# A minibinder against thioredoxin reductase

The target is a thioredoxin reductase from Cyanidiaceae, or possibly one domain of it.

Target sequence: MGRSSLDGEAEKQVKSALEERGVVVVFSKTYCGFCAAVKRLFERLGIPYKALELDLLPLGAAMQRVLAGMTGQRTVPSVWVRGQHLGGNDAVQELYRAGRLLPILDAAGIVHG

Starting binder, 86 residues: MSEEDRERIERLLEKLNEDNFDEFMEVLGGGEEQTEVMRNLFEKAESEKELEMAFDQMRSFMEDQLEESESREELFERLERVVENQ

The site includes target L6, a loop bearing K29 and Y31, and the stretch of helix and loop from L54 to R65. Binder helices 3 and 4 lie against it. All structures here are generated by a model, and all effects on binding are predicted from them rather than measured.

Each step makes substitutions in the best binder so far, called the reference, and is compared with it.

## The central patch and the edge of helix 3

Step 1. Does M53L improve complementarity with the target?

Prediction: No, binding worsens. On helix 4, leucine touches target L6, P58 and L59 just as methionine does, but binder E52 and D56 lose their contact with target L6. The change in shape may disturb how the neighbours sit. The starting design remains the reference.

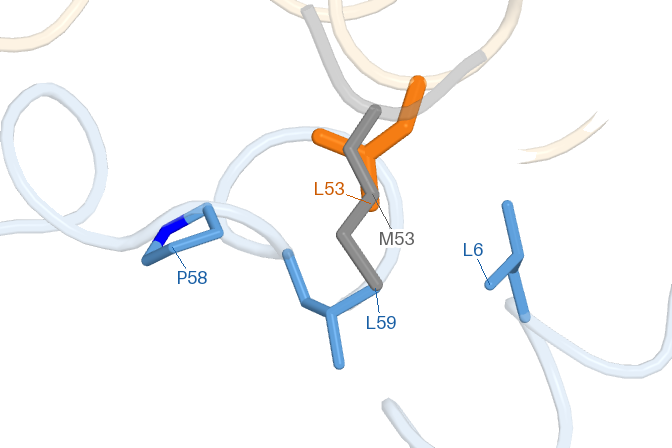
M53L beside target L6, P58 and L59, with the old side chain gray, the new one orange and target residues blue. Here and below, any dashes link polar atoms that lie close in one sampled model; the text goes by what most predictions agree on, which may be fewer bonds.

Step 2. How would you characterise the effect of E33A on binding?

Prediction: Neutral, with binding about the same. The helix 3 glutamate rests against target L56, while alanine makes no lasting contact. That interaction seems to contribute little, and the reference stands.

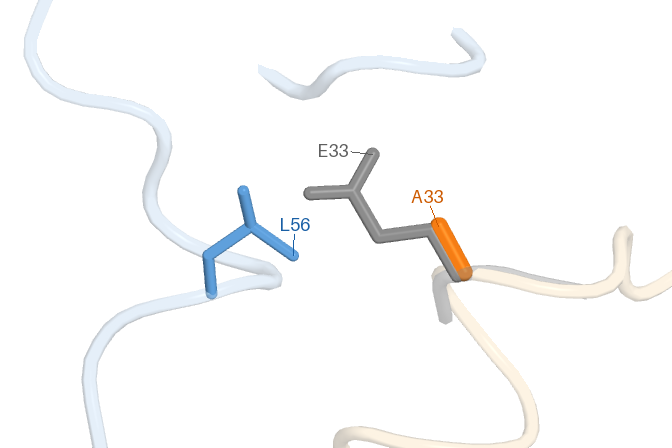
E33A beside target L56.

Step 3. Do Q34W, M53L and D56I together make a better or a worse binder?

Prediction: A far worse binder. In the reference, Q34 meets target Y31, M53 covers the nonpolar patch, and D56 touches target L6 and forms a salt bridge with target R65. The variant cannot be placed reliably. Losing the charge pair is a plausible cost, but M53L is already unfavourable alone, and the bulky tryptophan may add to the damage.

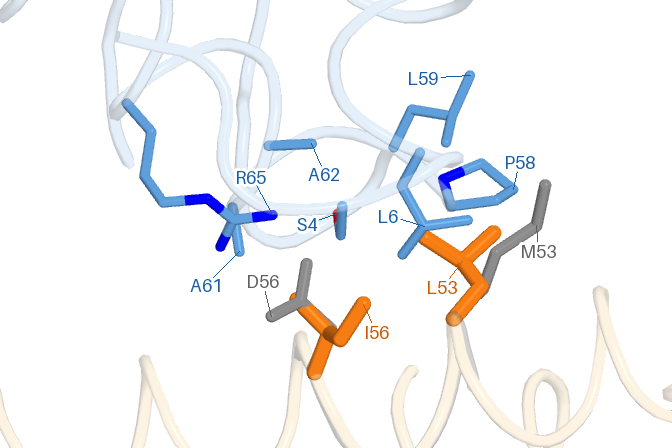
M53L and D56I laid onto the earlier pose, near target L6, P58, L59 and R65.

Step 4. Which bin suits Q57L with S60F: stronger binder, weaker binder, or no change?

Prediction: Weaker binder, by a wide margin. On helix 4, Q57 hydrogen-bonds to the backbone of target L54, L57 and A61, and S60 to target K29. Neither new side chain can form such bonds, which may be why no dependable pose emerges. Their separate effects are unknown.

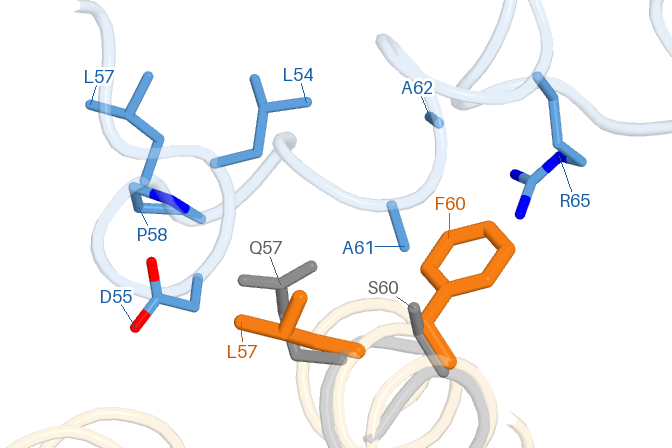
Q57L and S60F laid onto the earlier pose, near target L54, L57, P58, A61 and R65.

## Around target Y31

Step 5. How does Q34L affect the thermodynamic favourability of binding?

Prediction: It goes up. Leucine keeps the helix 3 contact with target Y31 and also reaches target D55, while binder Q57 gains hydrogen bonds to the backbone of target D55 and G60. A closer fit here may help seat the neighbouring helix. The Q34L variant becomes the reference.

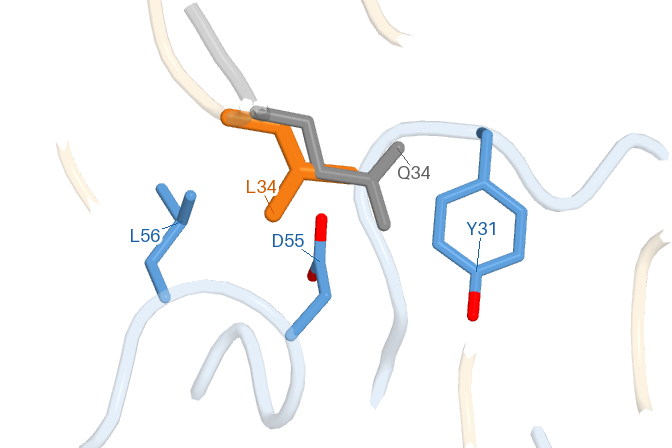
Q34L beside target Y31, D55 and L56.

Step 6. Does D64R improve complementarity at the interface?

Prediction: No, binding worsens sharply. The helix 4 aspartate forms a salt bridge with target K29, and it both touches and hydrogen-bonds to target Y31. With arginine, the binder's placement becomes uncertain. A long, positive side chain facing the lysine probably replaces attraction with repulsion.

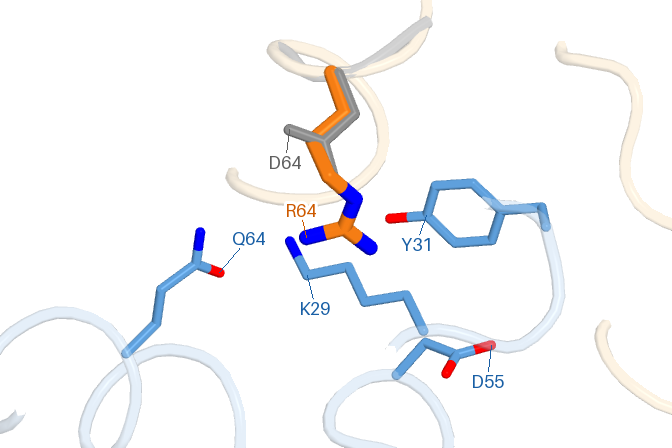
D64R laid onto the earlier pose, near target K29, Y31, D55 and Q64.

Step 7. What is the effect of G31P with F55K on binding?

Prediction: Favourable, as binding improves. Neither binder position, 31 in a loop or 55 in helix 4, holds a steady contact before or after, although binder D56 now touches target A61. The contacts explain little. Proline may stiffen the loop, or lysine may suit the helix surface better. Both substitutions join the reference.

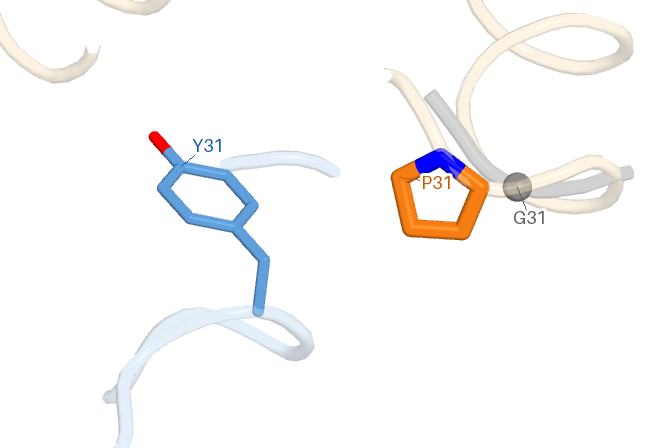
G31P with target Y31.

## The target's L54 to A61 stretch and its flanks

Step 8. Does Q57M turn this design into a better or a worse binder?

Prediction: A much worse binder. Binder Q57 lies against target P58 and G60 and hydrogen-bonds to the backbone of target L54, D55, L57, G60 and A61. Methionine has similar reach but lacks the amide that donates and accepts these bonds, and the model finds no convincing pose. This lone substitution suggests that the glutamine is a polar anchor.

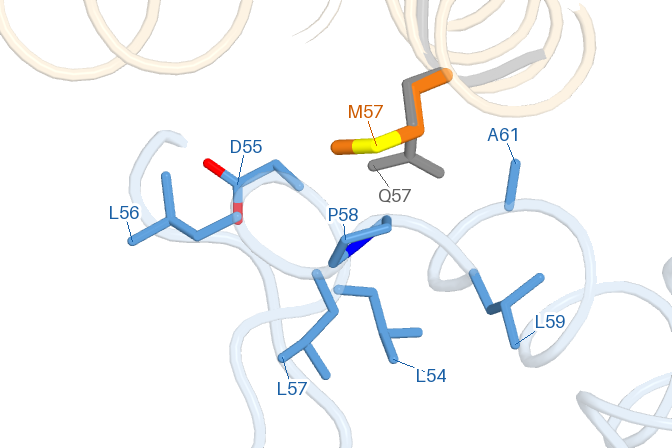
Q57M laid onto the earlier pose, near target L54, D55, L57, P58 and A61.

Step 9. Where do E33I, M53V and Q57M together belong: stronger binder, weaker binder, or no change?

Prediction: Much weaker binder. The original residues meet target L56, the patch around target P58, and the nearby backbone, respectively. The variant has no reliable placement. Since Q57M alone does comparable harm, the effects of the two branched side chains are hidden.

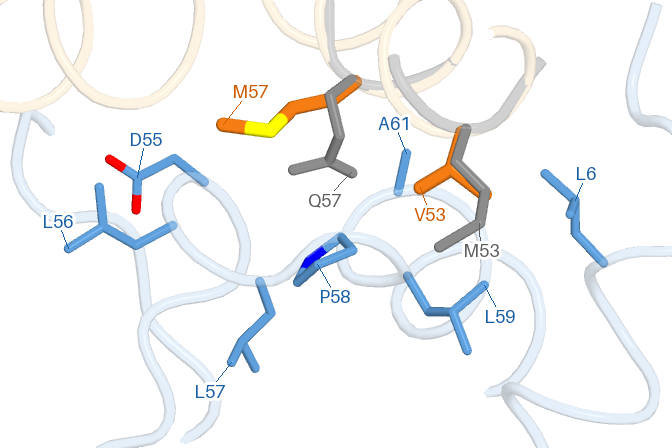
Q57M and M53V laid onto the earlier pose, near target L6, L57, P58 and L59.

Step 10. What happens to the favourability of binding with E33V, M53V and Q57Y?

Prediction: It goes down steeply. The modelled complex is too uncertain to show new contacts. Tyrosine can hydrogen-bond, but a hydroxyl on a large ring is unlikely to reproduce the fit of glutamine against the target backbone. The shorter valines may also give up contact with target L56 and the nonpolar patch.

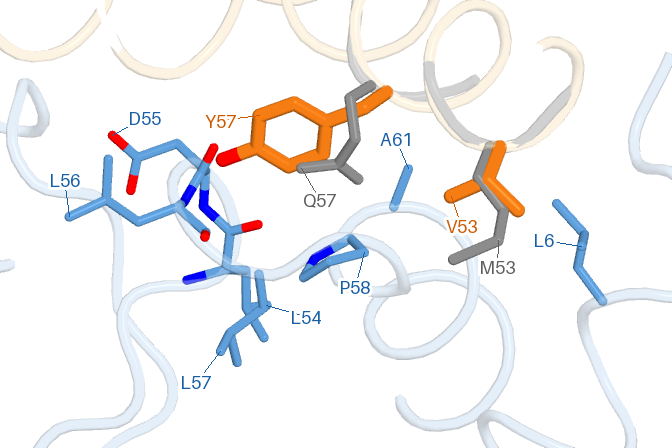
Q57Y and M53V laid onto the earlier pose, near target L6, L54, P58 and A61.

Step 11. Do K49N and S60Y improve complementarity with the target?

Prediction: No, binding worsens greatly. In the reference, K49 on helix 4 leans on target L6 and pairs with target E9, while S60 bonds to target K29. Asparagine removes the charge, and tyrosine may crowd a space suited to serine. Either could explain why the variant finds no clear docking position.

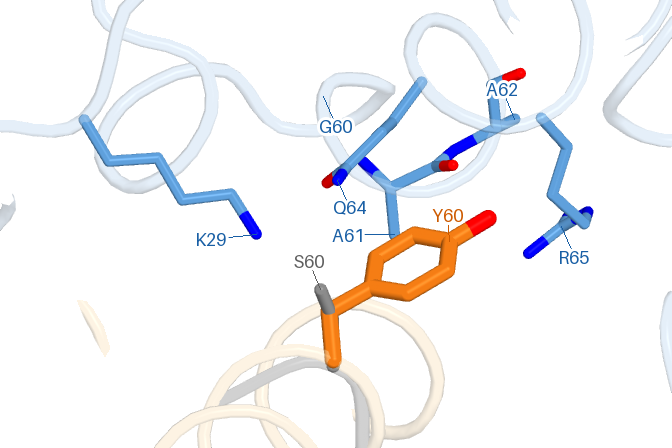
S60Y laid onto the earlier pose, near target K29, A61, Q64 and R65.

Step 12. How would you describe the combined effect of E33D, L34I and L41V?

Prediction: Strongly unfavourable, as binding suffers badly. The binder adopts a different pose. Its position 33 leaves target L56 to touch target L6 and bond to its backbone, and position 34 trades target Y31 and D55 for S5, L6 and E9. Position 41 still meets target P58. Though chemically conservative, these shorter or differently branched side chains together seem unable to hold helix 3 in place.

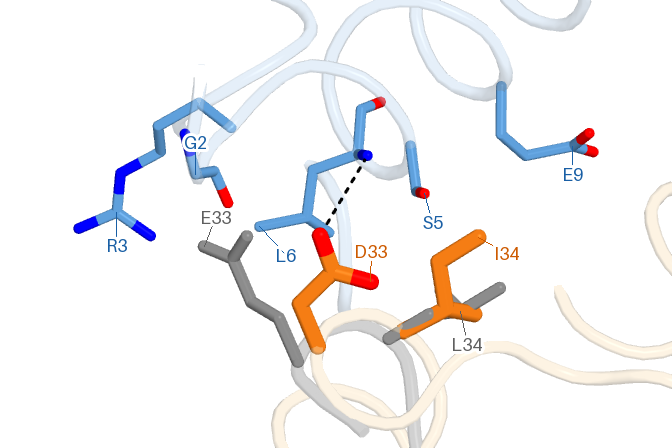
L34I and E33D near target S5, L6 and E9, with the old binder laid onto the new pose.

Step 13. Is the binder better or worse with K49E, M53R and S60D?

Prediction: Far worse. No trustworthy pose results. Binder position 49 now has the same charge as its former partner, target E9, and arginine brings a charge to the nonpolar patch of target L6, P58 and L59. Both are plausible costs. Aspartate at 60 could in principle pair with target K29, but it does not rescue the combination.

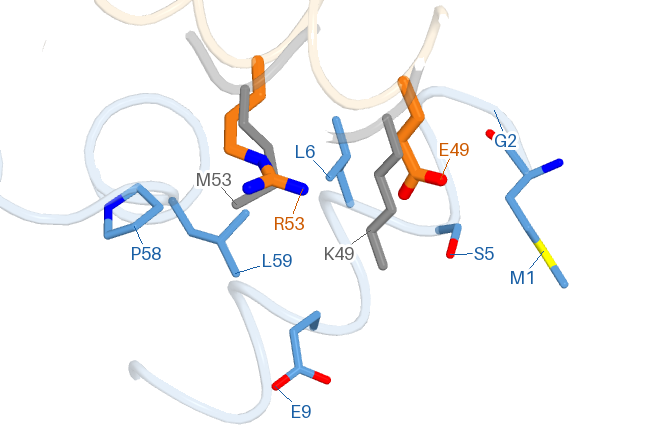
M53R and K49E near target L6, E9, P58 and L59.

Step 14. How would you sort L34H, L41M and M53I together: stronger binder, weaker binder, or no change?

Prediction: No appreciable change. Histidine keeps target Y31 and D55, methionine keeps target P58, and isoleucine keeps target L6, P58 and L59. Binder P31 gains contact with target T30 and Y31. Meanwhile, binder K49 and D56 lose touch with target L6 and A61, respectively, and binder Q57 loses its bond to target G60. Gains and losses may cancel, and the reference is kept.

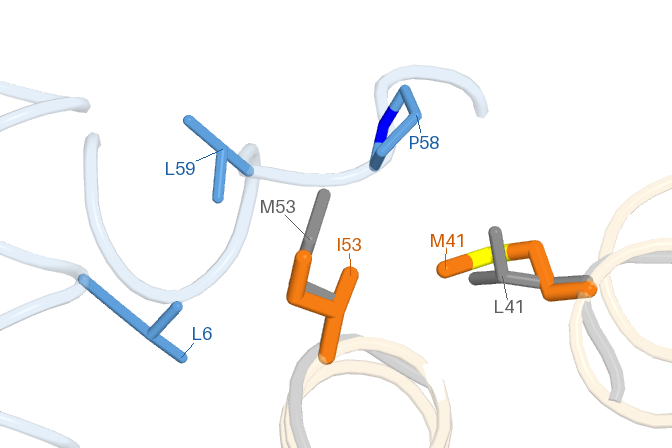
M53I and L41M beside target L6, P58 and L59.

## Along helices 3 and 4

Step 15. How is the thermodynamic favourability of binding affected by R6K, E33R and Q65M?

Prediction: It goes up. On helix 4, methionine at 65 settles against target Y31, which glutamine only grazes. Arginine at 33 retains the contact with target L56, and binder position 6, in helix 1, has no lasting contact either way. Packing against the tyrosine ring is a reasonable explanation, but no variant isolates it. All three substitutions enter the reference.

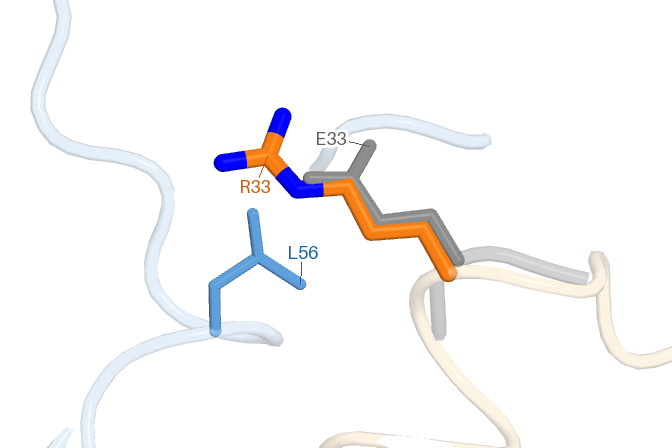
E33R beside target L56.

Step 16. Do V37L and R59W improve the fit at the interface?

Prediction: No, binding worsens greatly. Leucine on helix 3 touches target L56, as valine does. Tryptophan on helix 4 removes a positive charge close to target R3 and only brushes that residue. These contacts do not explain so large a loss, though added bulk at either position may play a part.

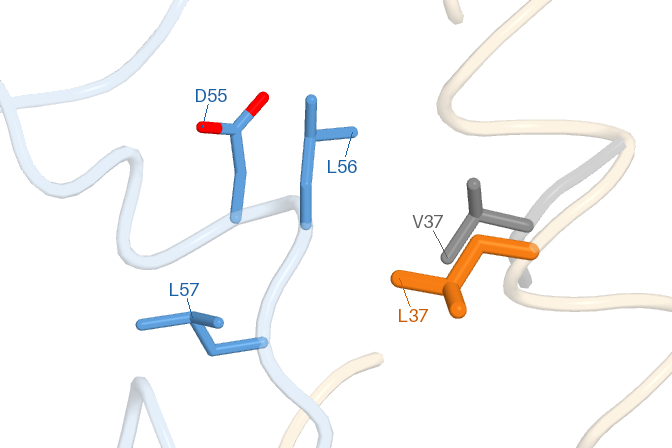
V37L beside target D55, L56 and L57.

Step 17. What effect do L41F, Q57F and D64I have on binding?

Prediction: Very unfavourable, as binding suffers heavily. The model cannot settle on a pose. A larger ring replaces the leucine beside target P58, another replaces the amide that grips the target backbone, and isoleucine removes the charge facing target K29. Losing both polar anchors probably matters, although the shares cannot be separated.

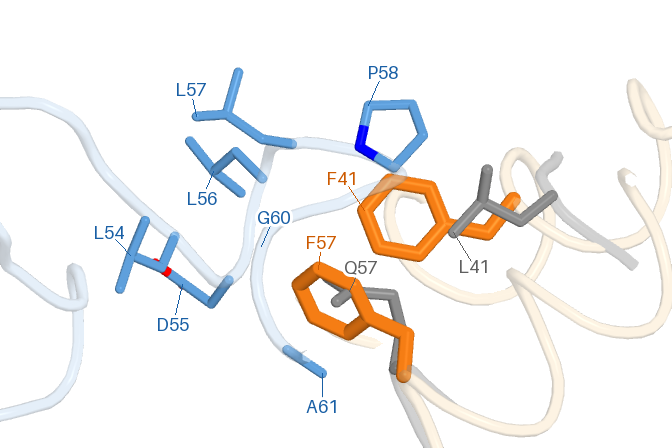
Q57F and L41F laid onto the earlier pose, near target L54, L57, P58, G60 and A61.

## The whole interface

The best design is the reference from step 15. It carries R6K, G31P, E33R, Q34L, F55K and Q65M, and is predicted to bind far better than the start, with a confidently modelled interface.

Final sequence: MSEEDKERIERLLEKLNEDNFDEFMEVLGGPERLTEVMRNLFEKAESEKELEMAKDQMRSFMEDMLEESESREELFERLERVVENQ

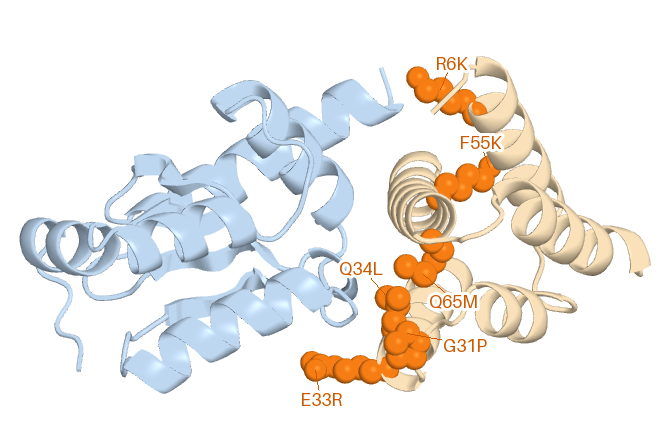
The final complex, with the target pale blue, the binder pale orange and side chains that differ from the start as orange spheres.

The predictions favour two polar anchors on binder helix 4: glutamine at 57 for the target backbone between L54 and A61, and aspartate at 64 for target K29 and Y31. Binder K49, D56 and S60 support them by pairing with target E9, R65 and K29, respectively, although the evidence for these comes only from combined substitutions.

Around the anchors, the predictions favour well-fitted nonpolar side chains. Binder L34, F61 and M65 gather at target Y31, binder V37 meets target L56, binder L41 meets target P58, and binder M53 spans target L6, P58 and L59. Binder position 33 is more permissive, and the gain with P31 and K55 suggests that residues without direct contacts also matter.

The changes to avoid, on these predictions, are replacing the amide at binder position 57 with a nonpolar or aromatic group, reversing the charge at 64, and using leucine at 53. Combinations that put an aromatic ring at 60, remove the charge pairs at 49 or 56, enlarge both 37 and 59, or trim the contact face of helix 3 also fare poorly.